Biochemist: What surface does this nanobody cover, and what are the sequences?

Structural biologist: It covers a charged helix with small hydrophobic patches, plus a neighboring strand and loops, on a PaRep2b domain-containing protein from an unclassified Pyrobaculum.

Target: MEEGRSRSALRLVGLERDGVKVLDVKTEEKDDKLYVTLRAEVDGAAGEYKITFYREGSGARRLMFYVKGEEAVARVVKLVEVLTGERPSVAERPDGLTRIGGAGRHIDALARYEELREAIERWSNR

Starting nanobody: DVQLQASGGGSVQAGGSLRLSCVASQNISNAYFVGWYRQVPGSQRERVALILSSVILYAGSVEGRFTISRDNAKNSIYLQMNNLKPEDSAVYYCRALFKNSYWGQGTQVTVSS

A model of the two together, with the target as the first chain:
């Protein structure tokens, strides 16, 4: 049972939890957004997962994935739940893509990982 | 290897109700998703309802009338179908996705006007 907090920083690359194994991470800031690309295995299936961090007009921090196909959606939902401990939103779009989204709680959870902390903090403080 | 057995189909007049059941040969609590699909002859199979982790999705044509649920203790997936319409007539298939996708054999629903 956790008592204190801060188990400080977690490492994302090499993480293996609940069938999710993160192999690599790359970040790129462009315009007012942060892009994070994860290479990960989800139940043994390797994939590349692109997360876009953006702000709504209100200033609210958001993240999103756009994915096509039910199996890809299922893997992204699991990835988000394993990495953040929080449920994502899921919305089907008219163009056949599915938008999977997160809010400040998901972003703060991701910022606990060493490889993402500085990029997320820098992007958040803009 | 997972086997799914669907049941509960039948004939009903428009406005009626049916409850479909799907029993899995193993624990479904670890499935990525479970769902119900339907197929009308000459058309491709379409998604009706899906439980995906903590999210439930419905086809727009059934939203408000159908309810998907599951009972992990019984390894079962259900579809409660209310206010049935002739256009709901189809073969209904349950599905569970683990590493692989597994499908039930289908159960016929026929709604007469």
């Amino acid at each position: 049972m956790e008592e204190g907090r801060s188990r400080s920083a977690l490492r994302l690359v090499g993480l293996e939890r609940d069938g999710v194994k993160v192999l690599d991470v790359k970040t790129e800031e462009k315009d007012d957004k942060l892009y994070v690309t994860l290479r990960a295995e989800v139940d043994g299936a390797a994939g590349e997962y692109k997360i876009t961090f953006y702000r709504e007009g209100s200033g609210a921090r958001r993240l999103m994935f756009y994915v096509k196909g039910e199996e890809a959606v299922a893997r992204v939902v699991k990835l988000v739940e394993v990495l953040t401990g929080e449920r994502p939103s899921v919305a089907e779009r008219p163009d056949g893509l599915t938008r999977i989204g997160g809010a400040g709680r998901h972003i703060d959870a991701l910022a606990r990982y060493e490889e993402l902390r500085e990029a997320i903090e820098r992007w958040s403080n803009r | 290897d997972v086997q799914l057995q669907a049941s509960g189909g039948g004939s009903v007049q428009a406005g009626g109700s049916l409850r479909l059941s799907c029993v899995a040969s193993q624990n479904i609590s670890n499935a990525y998703f479970v769902g119900w699909y339907r197929q009308v002859p000459g058309s491709q199979r379409e998604r009706v309802a899906l439980i995906l982790s903590s999210v439930i999705l419905y086809a727009g044509s059934v939203e408000g009338r159908f309810t998907i649920s599951r009972d992990n203790a019984k390894n079962s997936i259900y579809l409660q179908m209310n206010n049935l319409k002739p256009e709901d007539s189809a073969v209904y298939y349950c599905r569970a996705l683990f590493k692989n996708s597994y499908w039930g054999q289908g159960t016929q629903v026929t709604v007469s006007s």

Numbering is sequential along each chain. All structures are models, and every binding outcome is computed from them rather than measured. Each mutant is compared with the reference, the best design so far.

Biochemist: Is Y32R+F33N, in the binder's CDR1, bad news for predicted binding?

Structural biologist: Yes, it's bad news. Tyr32 hydrogen-bonds to target Asp43 and lies against Val42, Ala74, Arg75 and Lys78, while Phe33 covers target Glu70 and Ala74. With both rings gone, the binder has no reliable placement.

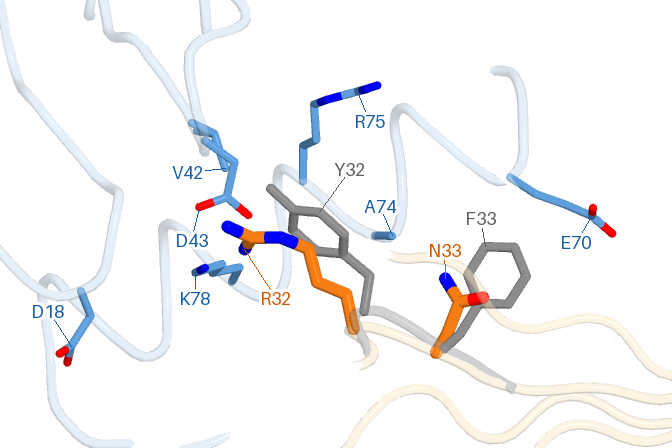
Y32R+F33N overlaid on the starting pose near Asp43, Glu70 and Ala74, with old side chains gray, new ones orange and target residues blue. Dashes in these pictures mark polar contacts in a single prediction; the text counts only contacts that most of the models share.

Biochemist: Does L97F, in CDR3, leave predicted affinity intact?

Structural biologist: Predicted affinity actually increases, making this the reference. Leucine touches only target Glu71; phenylalanine also reaches Ala74, perhaps covering the helix better.

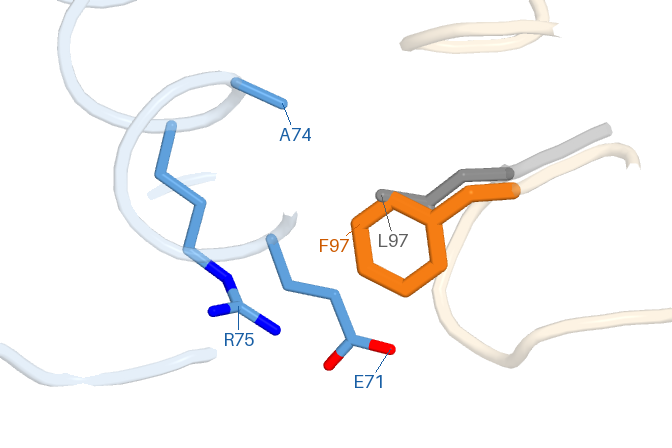
L97F beside target Glu71, Ala74 and Arg75.

Biochemist: Rate Y32E: helps, hurts or neutral?

Structural biologist: It helps in the model, and is carried forward. Glutamate gives up tyrosine's contacts with target Ala74 and Lys78 and its hydrogen bond to Asp43, but forms a salt bridge with Arg75. That, or shedding the ring, may outweigh sitting near Asp43's like charge.

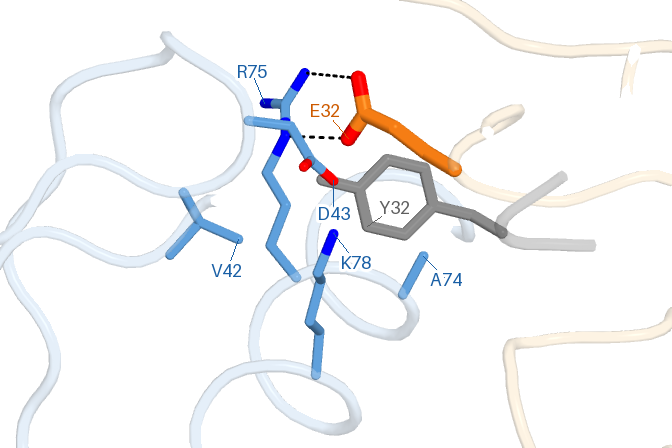
Y32E near target Asp43, Ala74, Arg75 and Lys78.

Biochemist: Is S54V+F97Y expected to bind less well than the reference?

Structural biologist: Yes, it is predicted to bind less well. In CDR2, valine trades Ser54's hydrogen bond to target Glu81 for packing against Glu81 and Arg87. Tyr97 still touches Glu71. The lost bond is a plausible cause, but the edits can't be separated.

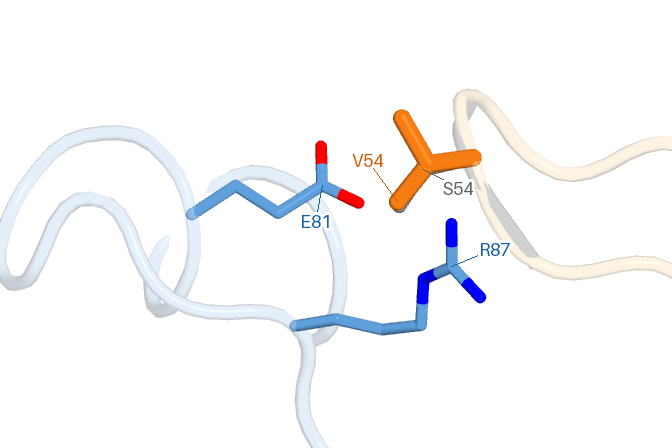
S54V beside target Glu81 and Arg87.

Biochemist: Is F97W bad news?

Structural biologist: Yes, very bad news for predicted binding. Tryptophan meets target Glu71 as phenylalanine does, but binder Leu57 slips from target Val90 to Glu92. The larger ring may shift the whole binder.

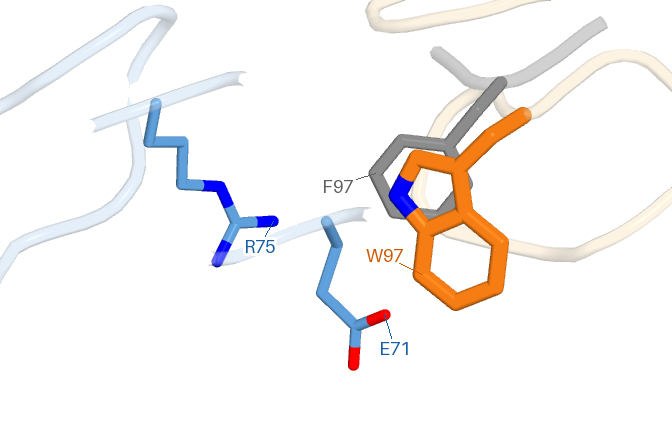
F97W near target Glu71 and Arg75.

Biochemist: Does E32L preserve the computed affinity?

Structural biologist: Affinity is predicted to rise, so this becomes the reference. The salt bridge to target Arg75 goes, but so does the like-charge approach to Asp43. Leucine rests on Ala74 and Arg75, whose long side chain offers nonpolar surface despite its charged tip.

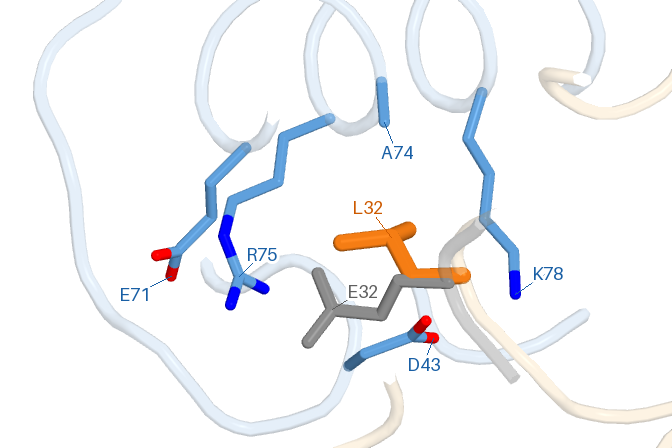
E32L among target Asp43, Ala74, Arg75 and Lys78.

Biochemist: How do you rate F33N alone?

Structural biologist: It hurts badly in the prediction. Phe33 covers target Glu70 and Ala74; with small, polar asparagine there, no dependable binding pose emerges. Nonpolar bulk seems necessary here.

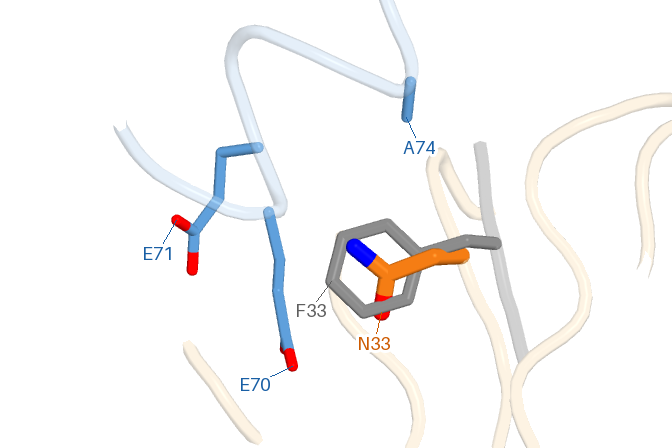
F33N near target Glu70, Glu71 and Ala74.

Biochemist: Is R95V, in CDR3, predicted to bind less well than the reference?

Structural biologist: Yes, that is the expectation. Arg95 forms a salt bridge with target Glu70, whereas short, uncharged valine makes no lasting contact. Binder Tyr37 also stops packing against Glu70. This acidic spot apparently favors a positive partner.

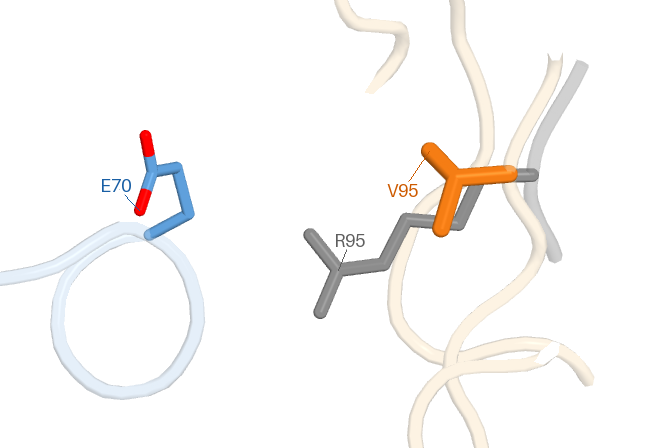
R95V near target Glu70.

Biochemist: Does L57F, in CDR2, spell trouble?

Structural biologist: Yes, serious trouble in the model. Leu57 sits on target Val90, while phenylalanine lies on Glu92 instead. Binder Val55 also loses target Val77. Contacts gained elsewhere don't seem to compensate for these hydrophobic pairings.

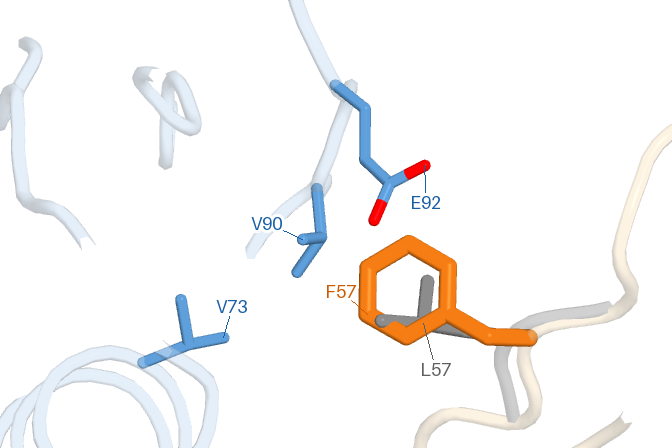
L57F near target Val73, Val90 and Glu92.

Biochemist: Does the modeled affinity survive L57D?

Structural biologist: No, predicted affinity drops sharply. Aspartate only grazes target Val90, probably replacing leucine's hydrophobic contact with an unwelcome charge near Glu92.

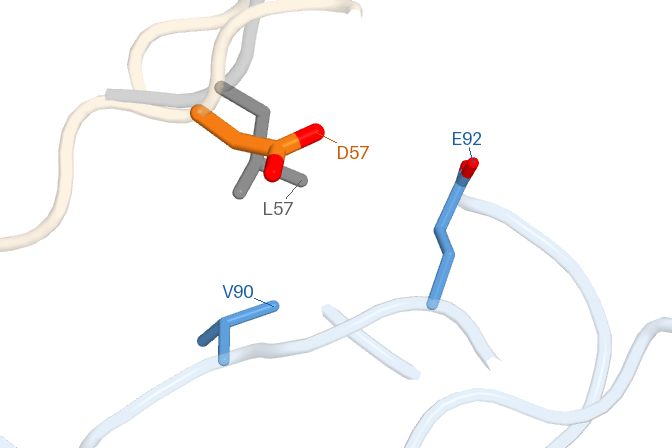
L57D near target Val90 and Glu92.

Biochemist: And L57Y: helps, hurts or neutral?

Structural biologist: It is predicted to hurt greatly. Like phenylalanine, tyrosine leaves target Val90 for Glu92. All three replacements lose the Val90 packing, which suggests leucine's shape matters as well as its hydrophobicity.

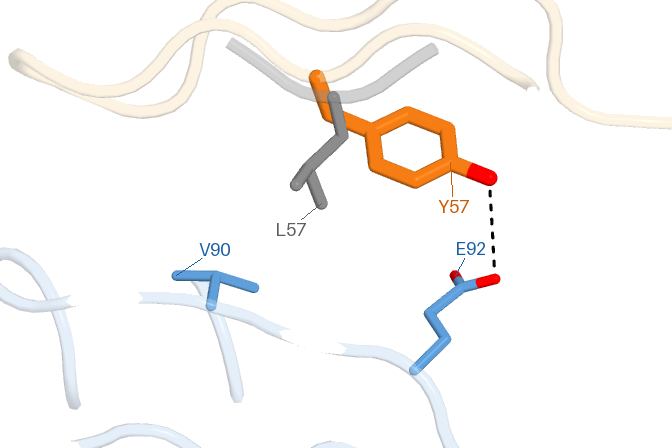
L57Y near target Val90 and Glu92.

Biochemist: Would you expect L52M+S53M, in CDR2, to bind less well?

Structural biologist: No, better binding is predicted, and both edits enter the reference. Leu52 touches only target Ala74, whereas Met52 spans Glu70, Val73, Ala74 and Val77. Met53 exchanges serine's hydrogen bond to Glu81 for packing on Val77, Lys78 and Glu81. Flexible nonpolar chains plausibly follow the helix well, though neither edit can take sole credit.

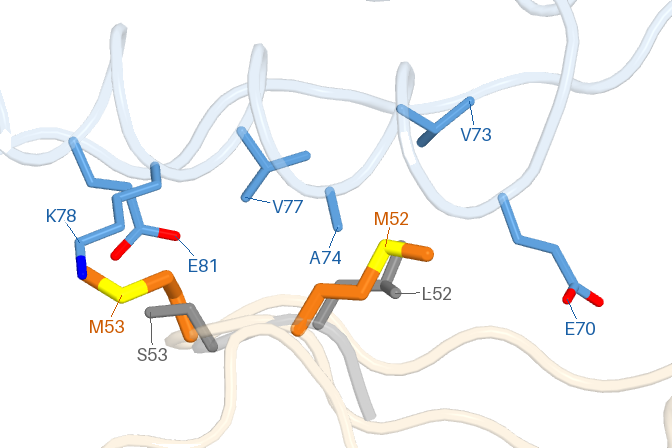
L52M+S53M along target Glu70, Val73, Ala74, Val77, Lys78 and Glu81.

Biochemist: Is L50Y bad news for predicted binding?

Structural biologist: Yes, it's bad news. Tyrosine keeps leucine's packing on target Glu70 and adds a hydrogen bond to it, so the contacts don't explain the decline.

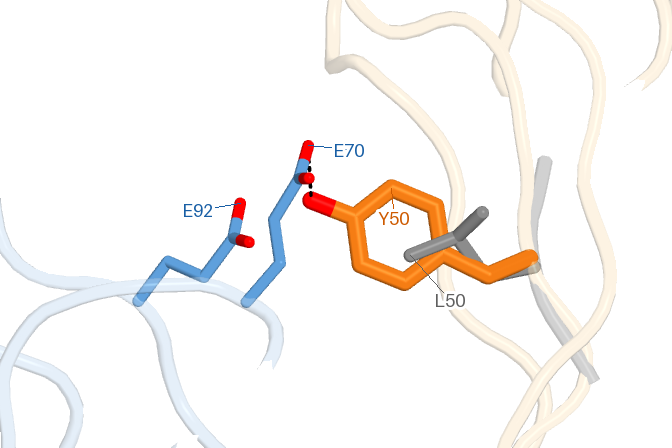
L50Y near target Glu70 and Glu92.

Biochemist: Does N30S, in CDR1, leave the computed affinity intact?

Structural biologist: Yes, predicted affinity is about the same, and the reference keeps Asn30. Either side chain merely brushes target Asp43, at the interface's edge.

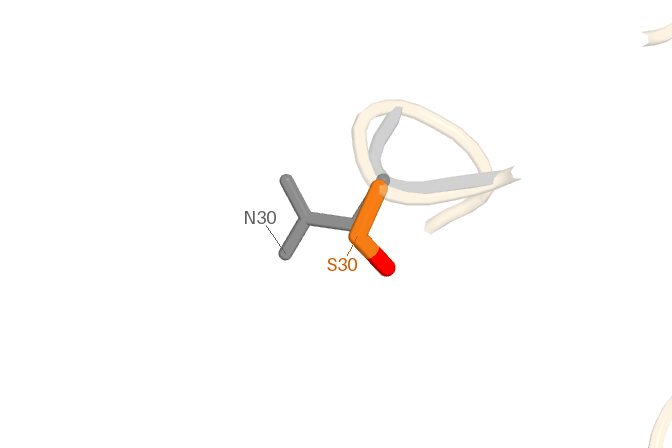
N30S, with no target residue close enough to show.

Biochemist: What is your rating for S54Y?

Structural biologist: It hurts severely in the model. Ser54 hydrogen-bonds to target Glu81 through both side chain and backbone. Tyrosine loses those bonds, instead touching Arg87 and Pro88 and bonding to Pro88's backbone. Binder Val55 also loses target Val77 and Arg87, so the ring probably displaces the loop.

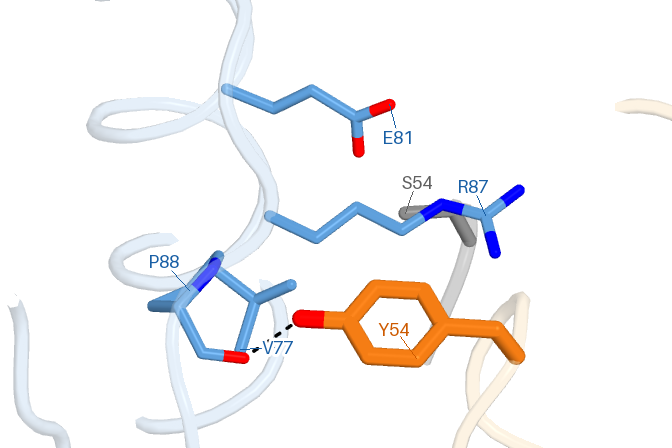
S54Y near target Val77, Glu81, Arg87 and Pro88.

Biochemist: Is the M53A mutant expected to bind less well?

Structural biologist: Yes, its predicted binding is weaker. Methionine lies across target Val77, Lys78 and Glu81, while alanine scarcely reaches Glu81. That suggests Met53's long side chain contributes in its own right.

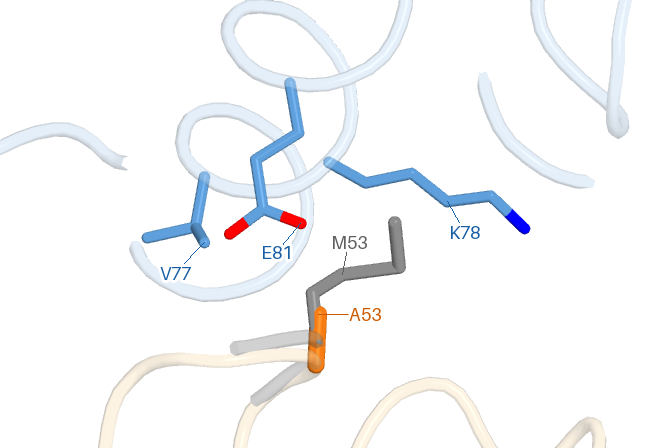
M53A near target Val77, Lys78 and Glu81.

Biochemist: Is L32Y, restoring the starting residue, bad news?

Structural biologist: Yes, predicted binding is far weaker. Tyrosine keeps leucine's contacts with target Ala74, Arg75 and Lys78, and adds packing and hydrogen bonds to Asp43 and Val42, the latter through its backbone. The contacts don't account for the loss; perhaps the ring fits awkwardly.

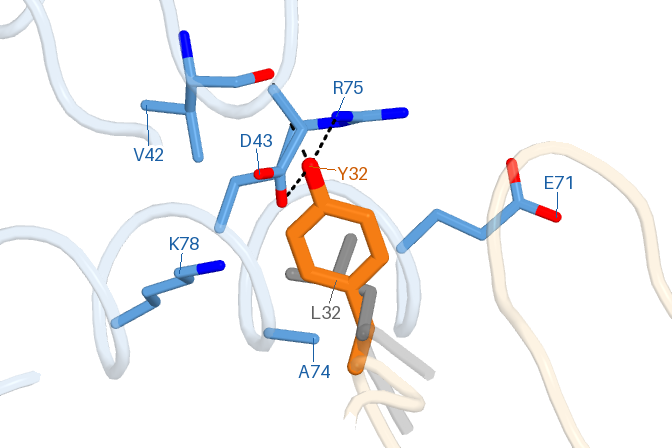
L32Y among target Val42, Asp43, Ala74, Arg75 and Lys78.

Biochemist: Does F33I+V55I keep predicted affinity intact?

Structural biologist: Yes, it is computed to be similar, and the reference stays. Ile33 covers target Glu70, Glu71 and Ala74 just as phenylalanine does. Ile55 keeps valine's contacts with Val77, Arg87 and Val90, but loses Pro88. These nonpolar swaps seem tolerated, at least together.

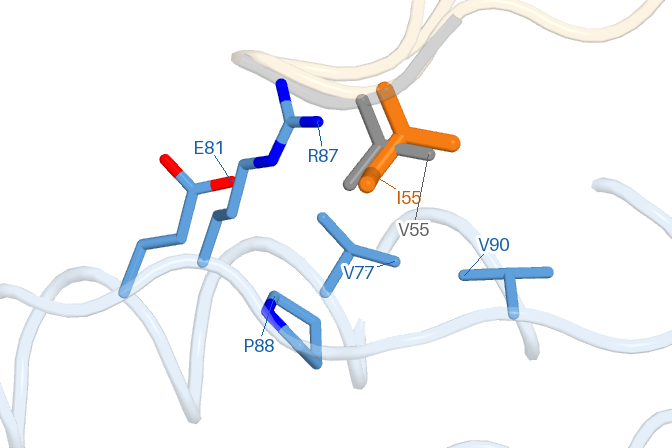
V55I near target Val77, Arg87, Pro88 and Val90.

Biochemist: Which design is best overall?

Structural biologist: The one carrying Y32L+L52M+S53M+L97F. It is predicted to bind far better than the start, with a confidently modeled interface.

Final nanobody: DVQLQASGGGSVQAGGSLRLSCVASQNISNALFVGWYRQVPGSQRERVALIMMSVILYAGSVEGRFTISRDNAKNSIYLQMNNLKPEDSAVYYCRAFFKNSYWGQGTQVTVSS

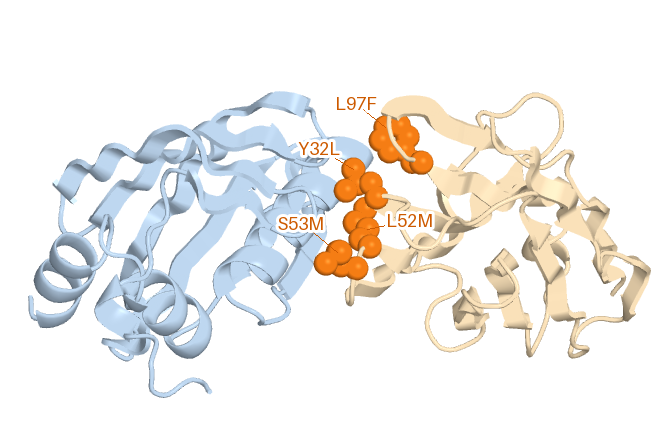
The final complex, target pale blue and binder pale orange, with side chains that differ from the start as orange spheres.

Biochemist: What does this target want from a binder?

Structural biologist: The predictions favor nonpolar cover along the helix, around target Ala74 and Val77. In the binder, that means leucine at 32, a sizable hydrophobic residue at 33, methionines at 52 and 53, and phenylalanine at 97. Binder Val55 and Leu57 extend that cover onto target Val90.

They also favor polar anchors on the target's glutamates: binder Arg95 with Glu70 and Glu71, and small Ser54 with Glu81. Framework Tyr37 and Arg47, never edited, meet target Glu70 and Glu92.

They disfavor tyrosine at binder positions 32, 50 and 54, tryptophan at 97, rings or aspartate at 57, asparagine at 33, and trimming Met53 or Arg95. An extra hydrogen bond or a bigger side chain doesn't by itself improve predicted binding.